Mutations in a nanobody designed against a Prunus FBD domain-containing protein

The surface covered by the binder lies on an FBD domain-containing protein from Prunus. It consists mostly of β-strands, with a stretch of loop near the end of the chain, and it presents a mixture of nonpolar, polar and charged side chains. All structures and outcomes described here come from computation, and none has been checked by experiment.

Target sequence: MPPPLNNVCSLDLRIGNVVDELVPAMVSLFRGMPNLCNMLINTKPPLDDPKSNTSGFNTGYWKMQNLAFINQLKDVTIKLFDGSNGVELVRYMLECAQNLEKMLIICLPQNLDDNMRRLDESKKISRATVLFHESRDFLL

Starting binder sequence: QVQLVESGGGLVRTGGSLRLSCAASGSTVDFAYAKWYRQAPGLQREWIATIFSTGSTEYASSVEGRFTGSRENEETVYLYLNNLEPEDTAVYYCEVLDVNTGRTYWGQGTQVTVSS

The predicted pose of the binder on its target:
Amino acid sequence: MPPPLNNVCSLDLRIGNVVDELVPAMVSLFRGMPNLCNMLINTKPPLDDPKSNTSGFNTGYWKMQNLAFINQLKDVTIKLFDGSNGVELVRYMLECAQNLEKMLIICLPQNLDDNMRRLDESKKISRATVLFHESRDFLL
Amino acid sequence: QVQLVESGGGLVRTGGSLRLSCAASGSTVDFAYAKWYRQAPGLQREWIATIFSTGSTEYASSVEGRFTGSRENEETVYLYLNNLEPEDTAVYYCEVLDVNTGRTYWGQGTQVTVSS
Repeated sequence: MPPPLNNVCSLDLRIGNVVDELVPAMVSLFRGMPNLCNMLINTKPPLDDPKSNTSGFNTGYWKMQNLAFINQLKDVTIKLFDGSNGVELVRYMLECAQNLEKMLIICLPQNLDDNMRRLDESKKISRATVLFHESRDFLL
Repeated sequence: QVQLVESGGGLVRTGGSLRLSCAASGSTVDFAYAKWYRQAPGLQREWIATIFSTGSTEYASSVEGRFTGSRENEETVYLYLNNLEPEDTAVYYCEVLDVNTGRTYWGQGTQVTVSS
């Protein structure tokens, strides 16, 4: 097991869409950063294989991982694309990060209303200021 | 009401450097991001950089490696322009998304002119 990165407070994770294959790797990465407090998950428009699944993991999966960083997390920015893996990660953060102060959720215009609806109950649990913002700056 | 003022533009020679600033003032200055754009005469406005409240940055490929964005404090962000070329001549604008209002605000722009 690689040693934890105890000095890391901020993470800028530049990935494509949150596909099923990526979720276990993200868990492993976050487990190695127990003091993480600032996070940017900056996905680019996917060049995904059309067969890639993006909805295989729910919020319960994240809760089962018992990740220590969740107690330190304060500021999150995340770009969401199609599928529910990203939304379920956001739901986990809103429901479990007791010290969360700010959450910026950047969505595709066509997904904005659905994502707002899917996160409405979790948003009420969090004390954070939560902003939904549609993306106008997608580059292929 | 949030007021944005860009400054630091001017005339420089090819290969020169400038530091642009964007200062936000008003009752609340808790930005979710600050973005830099530029617009050359006769061209469309071009996104060039984003500085997030986390301190992380993004850059357009046209400026990556030459321009560096940073956050000075809750009210001020910078854009360092290095190795300037005549094609960098443009009016540079900042845009801020304010966490408290959920609205974006723009500055008036600052002119950068690069001479050969």

The binder is a 116-residue nanobody that initially has no reliably predicted position on the target. Each variant is made from, and compared with, the best design so far, called the reference.

With F52Y/E95D in place, the target is predicted to be engaged worse than by the starting design. The mutations add a hydroxyl to a CDR2 ring and shorten an acidic side chain in CDR3. Neither design can be placed with confidence, so contacts cannot explain the decline, and the starting design remains the reference.

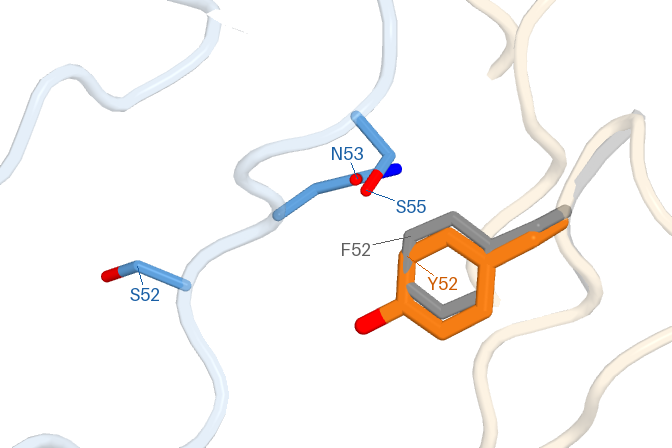
F52Y, with the old binder laid onto the new pose, showing the old side chain in gray, the new in orange, and target Ser52, Asn53 and Ser55 in blue. These views use one predicted model apiece and draw its polar contacts as dashes; the text follows the consensus of the predictions, so the two can differ.

D30Y yields a binder that is expected to grip the target less firmly than the reference. An aromatic ring replaces a negative charge in CDR1, but the pose stays uncertain and offers no explanation. Binder Asp30 is retained.

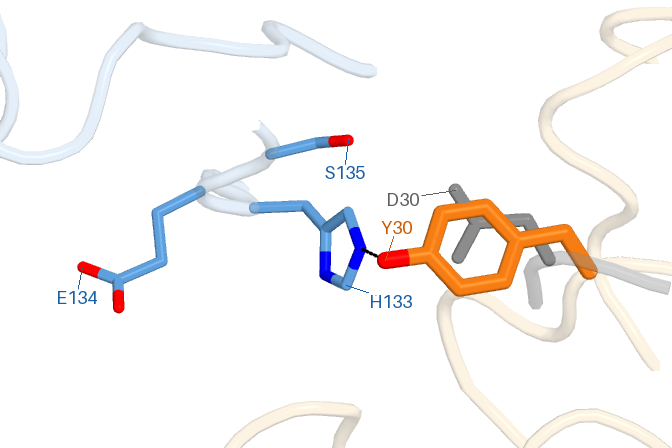
D30Y, with the old binder laid onto the new pose, and target His133, Glu134 and Ser135.

The V99W variant gains predicted affinity and becomes the reference. The binder now adopts a defined pose, in which Trp99 of CDR3 lies against target Lys102, Met103, Leu104 and Leu131. The broad indole ring probably covers the leucines and the aliphatic part of the lysine in a way that a small valine cannot.

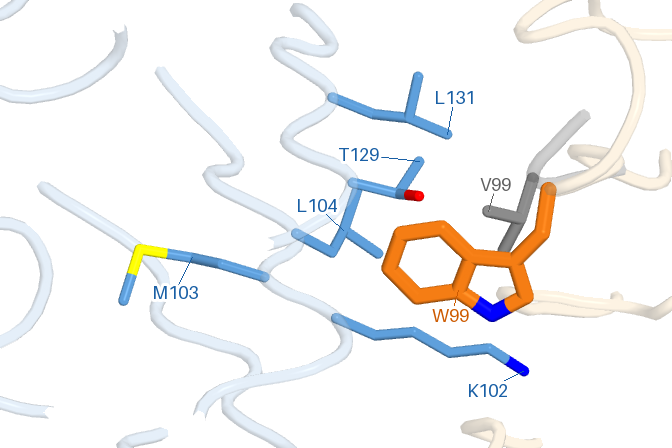
V99W with target Lys102, Met103, Leu104, Thr129 and Leu131.

Taken as a pair, Y33N/W99H appears in the model to strongly disfavor binding and is discarded. In the reference, Tyr33 of CDR1 rests on target Leu104 and His133 and hydrogen-bonds to the latter, while binder Trp99 covers the adjoining patch. With smaller, more polar residues at both positions, the pose becomes uncertain. Lost nonpolar contact is a likely cause, although the share of each mutation is unknown.

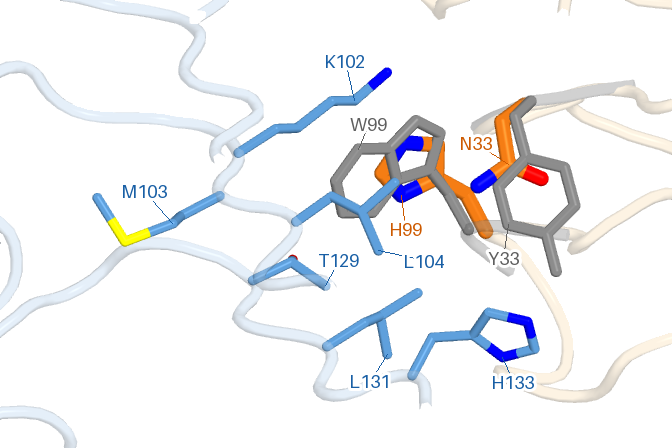
Y33N/W99H laid onto the earlier design's pose, with target Lys102, Met103, Leu104, Leu131 and His133.

The S56N variant brings neither gain nor loss in predicted binding, and the reference stands. Ser56 in CDR2 hydrogen-bonds to target Asp12. Asparagine gives up that bond but stays against Asp12 and reaches target Leu40, changes that may offset each other.

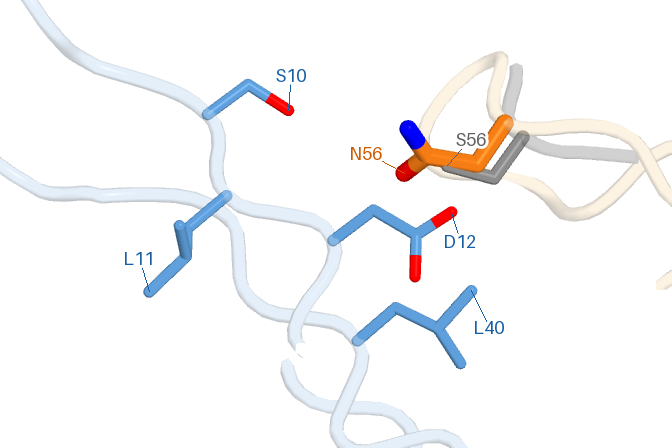
S56N with target Ser10, Leu11, Asp12 and Leu40.

The complex with the L97A variant is computed to be about as tight as that of the reference. Leu97 in CDR3 contacts target Leu104, Leu131 and His133, whereas alanine only grazes His133. The leucine is retained, but its packing seems to contribute less than its contacts would suggest.

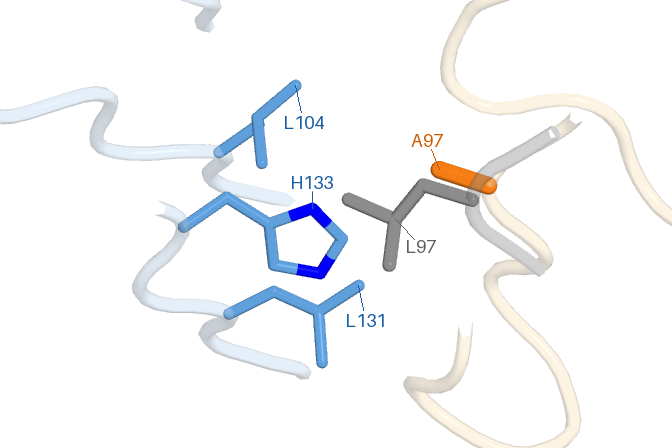
L97A with target Leu104, Leu131 and His133.

With L97F/D98N in place, modelled engagement is worse than for the reference, and the pair is dropped. Before these CDR3 mutations, binder Leu97 sits against the target's leucines and Asp98 lightly touches target Leu131; afterwards no dependable pose emerges. A rigid phenyl ring may fit poorly here, though removal of the neighboring charge could also matter.

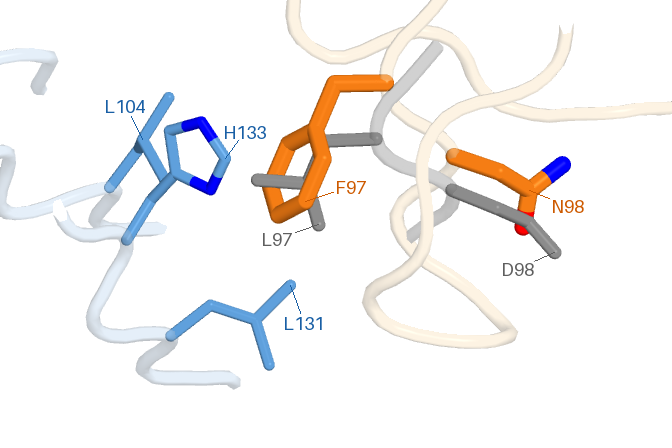
L97F/D98N with target Leu104, Leu131 and His133.

S53G/T104Y yields a binder predicted to hold the target about as firmly as the reference, and it is not adopted. In CDR2, glycine loses the serine's marginal contact with target Thr77. In CDR3, Tyr104 turns a glancing contact with target His133 into packing and a hydrogen bond. Elsewhere, binder Tyr37 loses its hydrogen bond to target Asp137, which may cancel any benefit.

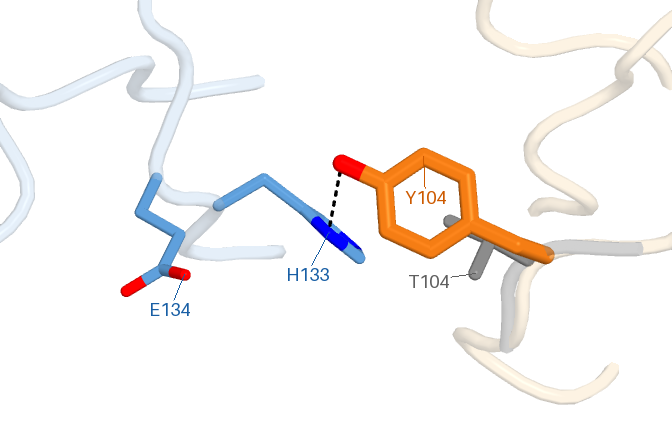
T104Y with target His133 and Glu134.

The S56T variant roughly keeps its predicted affinity, leaving the reference unchanged. Threonine preserves the hydroxyl and the hydrogen bond to target Asp12, and its slightly larger side chain also meets target Leu40. That added contact appears to be worth little.

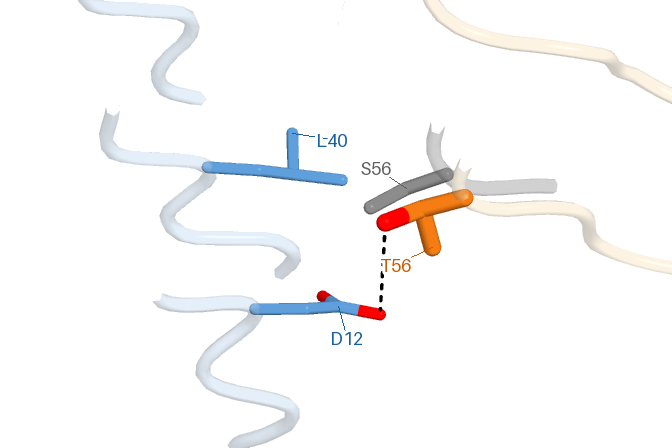
S56T with target Asp12 and Leu40.

Taken together, the mutations D30E/S56D appear binding-neutral in the model and are not carried forward. Glu30 in CDR1 maintains the salt bridge that aspartate makes with target Lys102. Binder Asp56 loses the hydrogen bond to target Asp12 and puts a negative charge beside it, while contacting both Asp12 and Leu40. The contacts do not show why this pairing of like charges is tolerated.

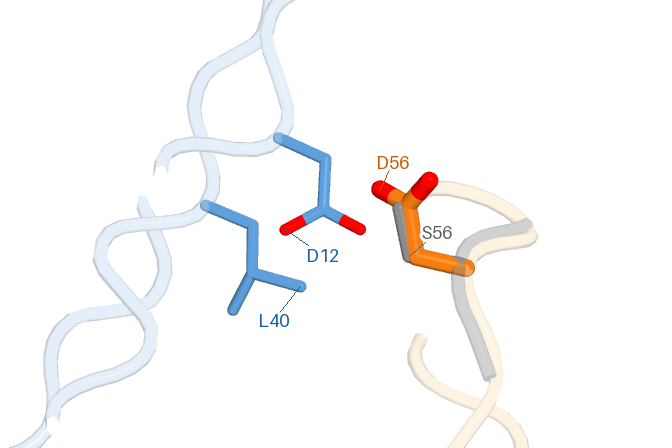
S56D with target Asp12 and Leu40.

The A32Y variant is dropped, as it is predicted to bind far worse. Ala32 in CDR1 only brushes target Leu104, and with tyrosine there the binder can no longer be placed reliably. The position probably lacks room for a large ring, which could crowd the target or distort the loop.

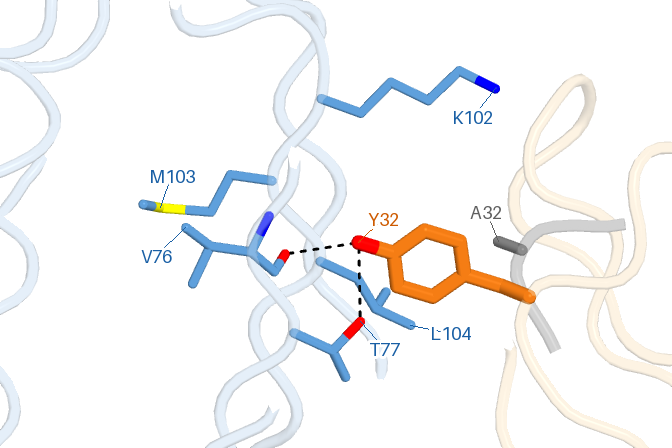
A32Y with target Val76, Thr77, Lys102, Met103 and Leu104.

The complex with the D30V/F52I variant is predicted to be about as tight as that of the reference, which stays in place. Binder Val30 cannot form the salt bridge to target Lys102 and scarcely reaches it. In CDR2, the packing of Phe52 against target Leu40 and Thr77 shrinks to a faint contact with Thr77. Binder Glu58 also switches its salt bridge from target Lys79 to Arg14, and binder Tyr37 loses its bond to target Asp137. Either the lost contacts matter little or the new salt bridge compensates.

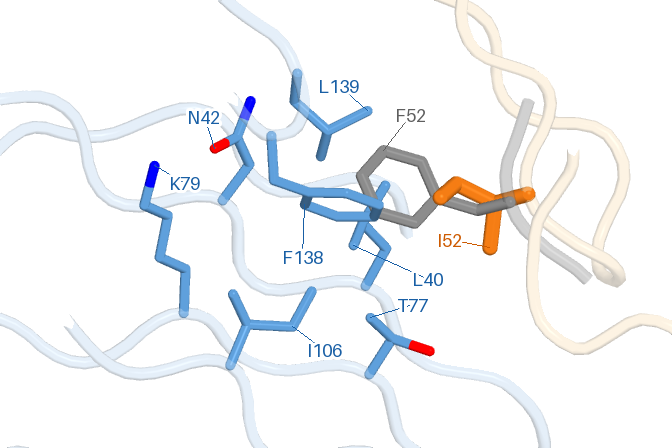
F52I with target Leu40, Asn42, Thr77, Lys79 and Ile106.

With A32D/Y33V in place, the target is predicted to be engaged far worse, and the variant is rejected. In the reference, both CDR1 residues meet target Leu104, Ala32 only lightly, and Tyr33 also bonds to target His133. The variant has no well-defined pose. A carboxylate near the nonpolar leucine could be costly, but this comparison cannot separate the two mutations.

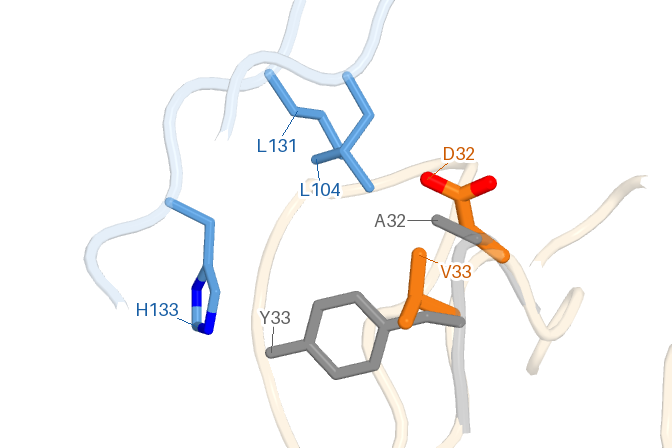
A32D/Y33V laid onto the earlier design's pose, with target Leu104, Leu131 and His133.

S56R/E58R yields a binder expected to grip less firmly than the reference and is set aside. In CDR2, Arg56 trades the hydrogen bond to target Asp12 for one to the backbone of target Ser10. Binder Arg58 replaces the salt bridge to target Lys79 with one to Asp12 and contacts Leu140, but lies against the positively charged Arg14. Repulsion there may outweigh the gains, which include a contact between binder Thr54 and target Asn38.

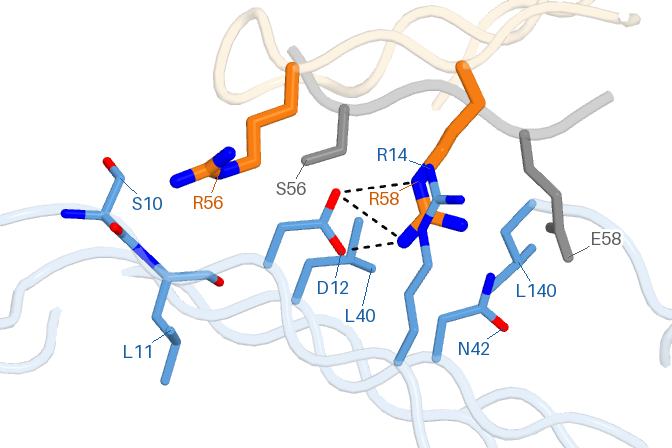
S56R/E58R with target Ser10, Asp12, Arg14 and Leu140.

The K35H/E58D variant gains computed affinity and becomes the reference. In CDR1, Lys35 hydrogen-bonds to target Ser135 and pairs with Asp137, whereas histidine makes no persistent contact. In CDR2, the shorter Asp58 moves the salt bridge from target Lys79 to Arg14 and rests against Lys44. Aspartate may suit this basic patch better, although either mutation could be responsible for the gain.

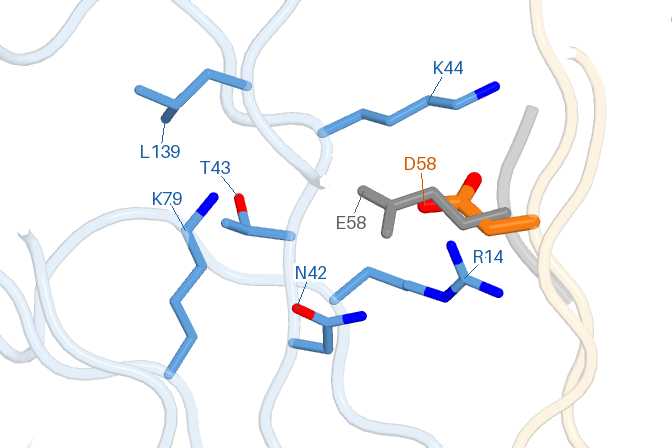
E58D with target Arg14, Asn42, Lys44 and Lys79.

In combination, T50K/L97Y is predicted to strongly disfavor binding and is discarded. Thr50 in CDR2 has no stable target contact, while binder Leu97 lies on target Leu104, Leu131 and His133. After mutation the pose is uncertain. As with L97F, an aromatic ring may be too bulky at position 97, but the long, charged Lys50 could also be disruptive.

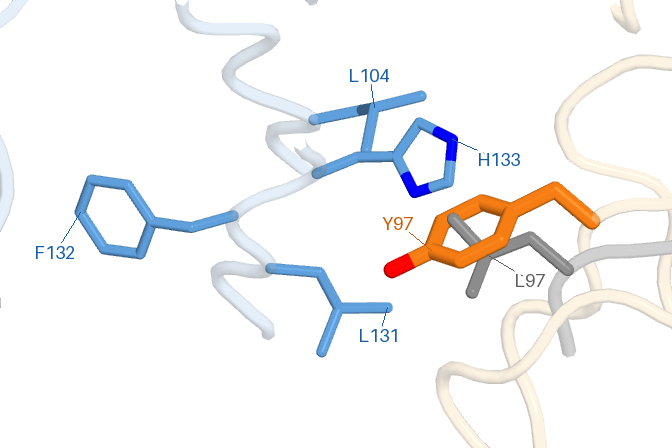
L97Y with target Leu104, Leu131, Phe132 and His133.

The Y33V/G102E variant is kept, as it is predicted to bind far better than the reference. Val33 in CDR1 lacks the tyrosine's hydrogen bond but nestles against target Leu104 and His133. In CDR3, Glu102 lies along target Thr129 and Leu131, where glycine only skimmed Leu131. Binder His35 now hydrogen-bonds to His133, and both His35 and framework Trp47 contact target Arg136, while binder Leu97 loses touch with Leu104. The smaller valine may let the binder settle differently, though its effect is not isolated. Its presence here also suggests that A32D was the damaging half of A32D/Y33V.

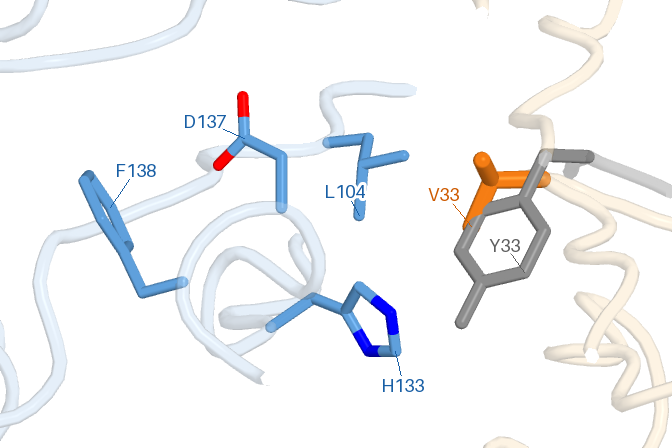
Y33V with target Leu104, His133, Asp137 and Phe138.

This variant is the best design overall and carries Y33V/K35H/E58D/V99W/G102E. Its interface is modelled with confidence, and its predicted binding is far better than that of the starting design.

Final binder sequence: QVQLVESGGGLVRTGGSLRLSCAASGSTVDFAVAHWYRQAPGLQREWIATIFSTGSTDYASSVEGRFTGSRENEETVYLYLNNLEPEDTAVYYCEVLDWNTERTYWGQGTQVTVSS

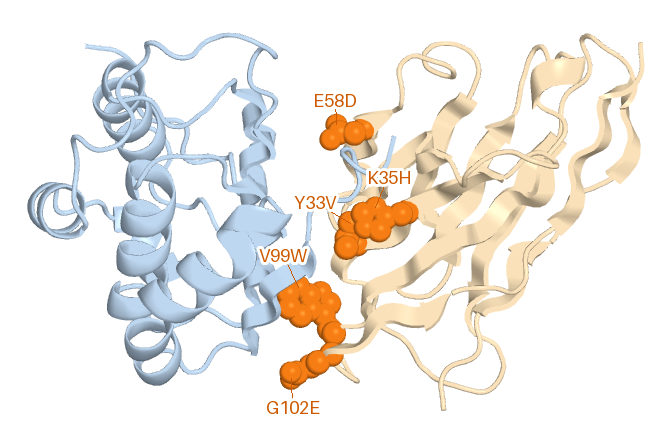
The final complex, with the target in pale blue, the binder in pale orange and side chains that differ from the start as orange spheres.

The predictions favor a binder that covers the nonpolar strand surface around target Leu104 and Leu131. A large aromatic residue at binder position 99 has the clearest support, since V99W is the only mutation shown to help by itself. Around it, the favored design has compact aliphatic residues at 33 and 97, and a glutamate at 102 long enough to reach target Thr129. Binder His35 hydrogen-bonds to target His133, while target Arg136 is held by packing from His35 and Trp47 and a salt bridge from binder Glu95.

In CDR2, the predictions favor an acidic residue at 58. In the final design, Asp58 pairs with target Arg14 and Lys79 and hydrogen-bonds to Asn42. Binder Phe52 covers the area around target Leu40 and Ile106, Ser56 bonds to target Asp12, and Asp30 of CDR1 pairs with target Lys102, although all three positions tolerated substitution in an earlier reference.

The predictions argue against bulk at binder position 32. On the weaker evidence of paired mutations, they also disfavor a negative charge at 32, aromatic rings at 97, arginines at 56 and 58, and smaller polar residues at 33 and 99 together.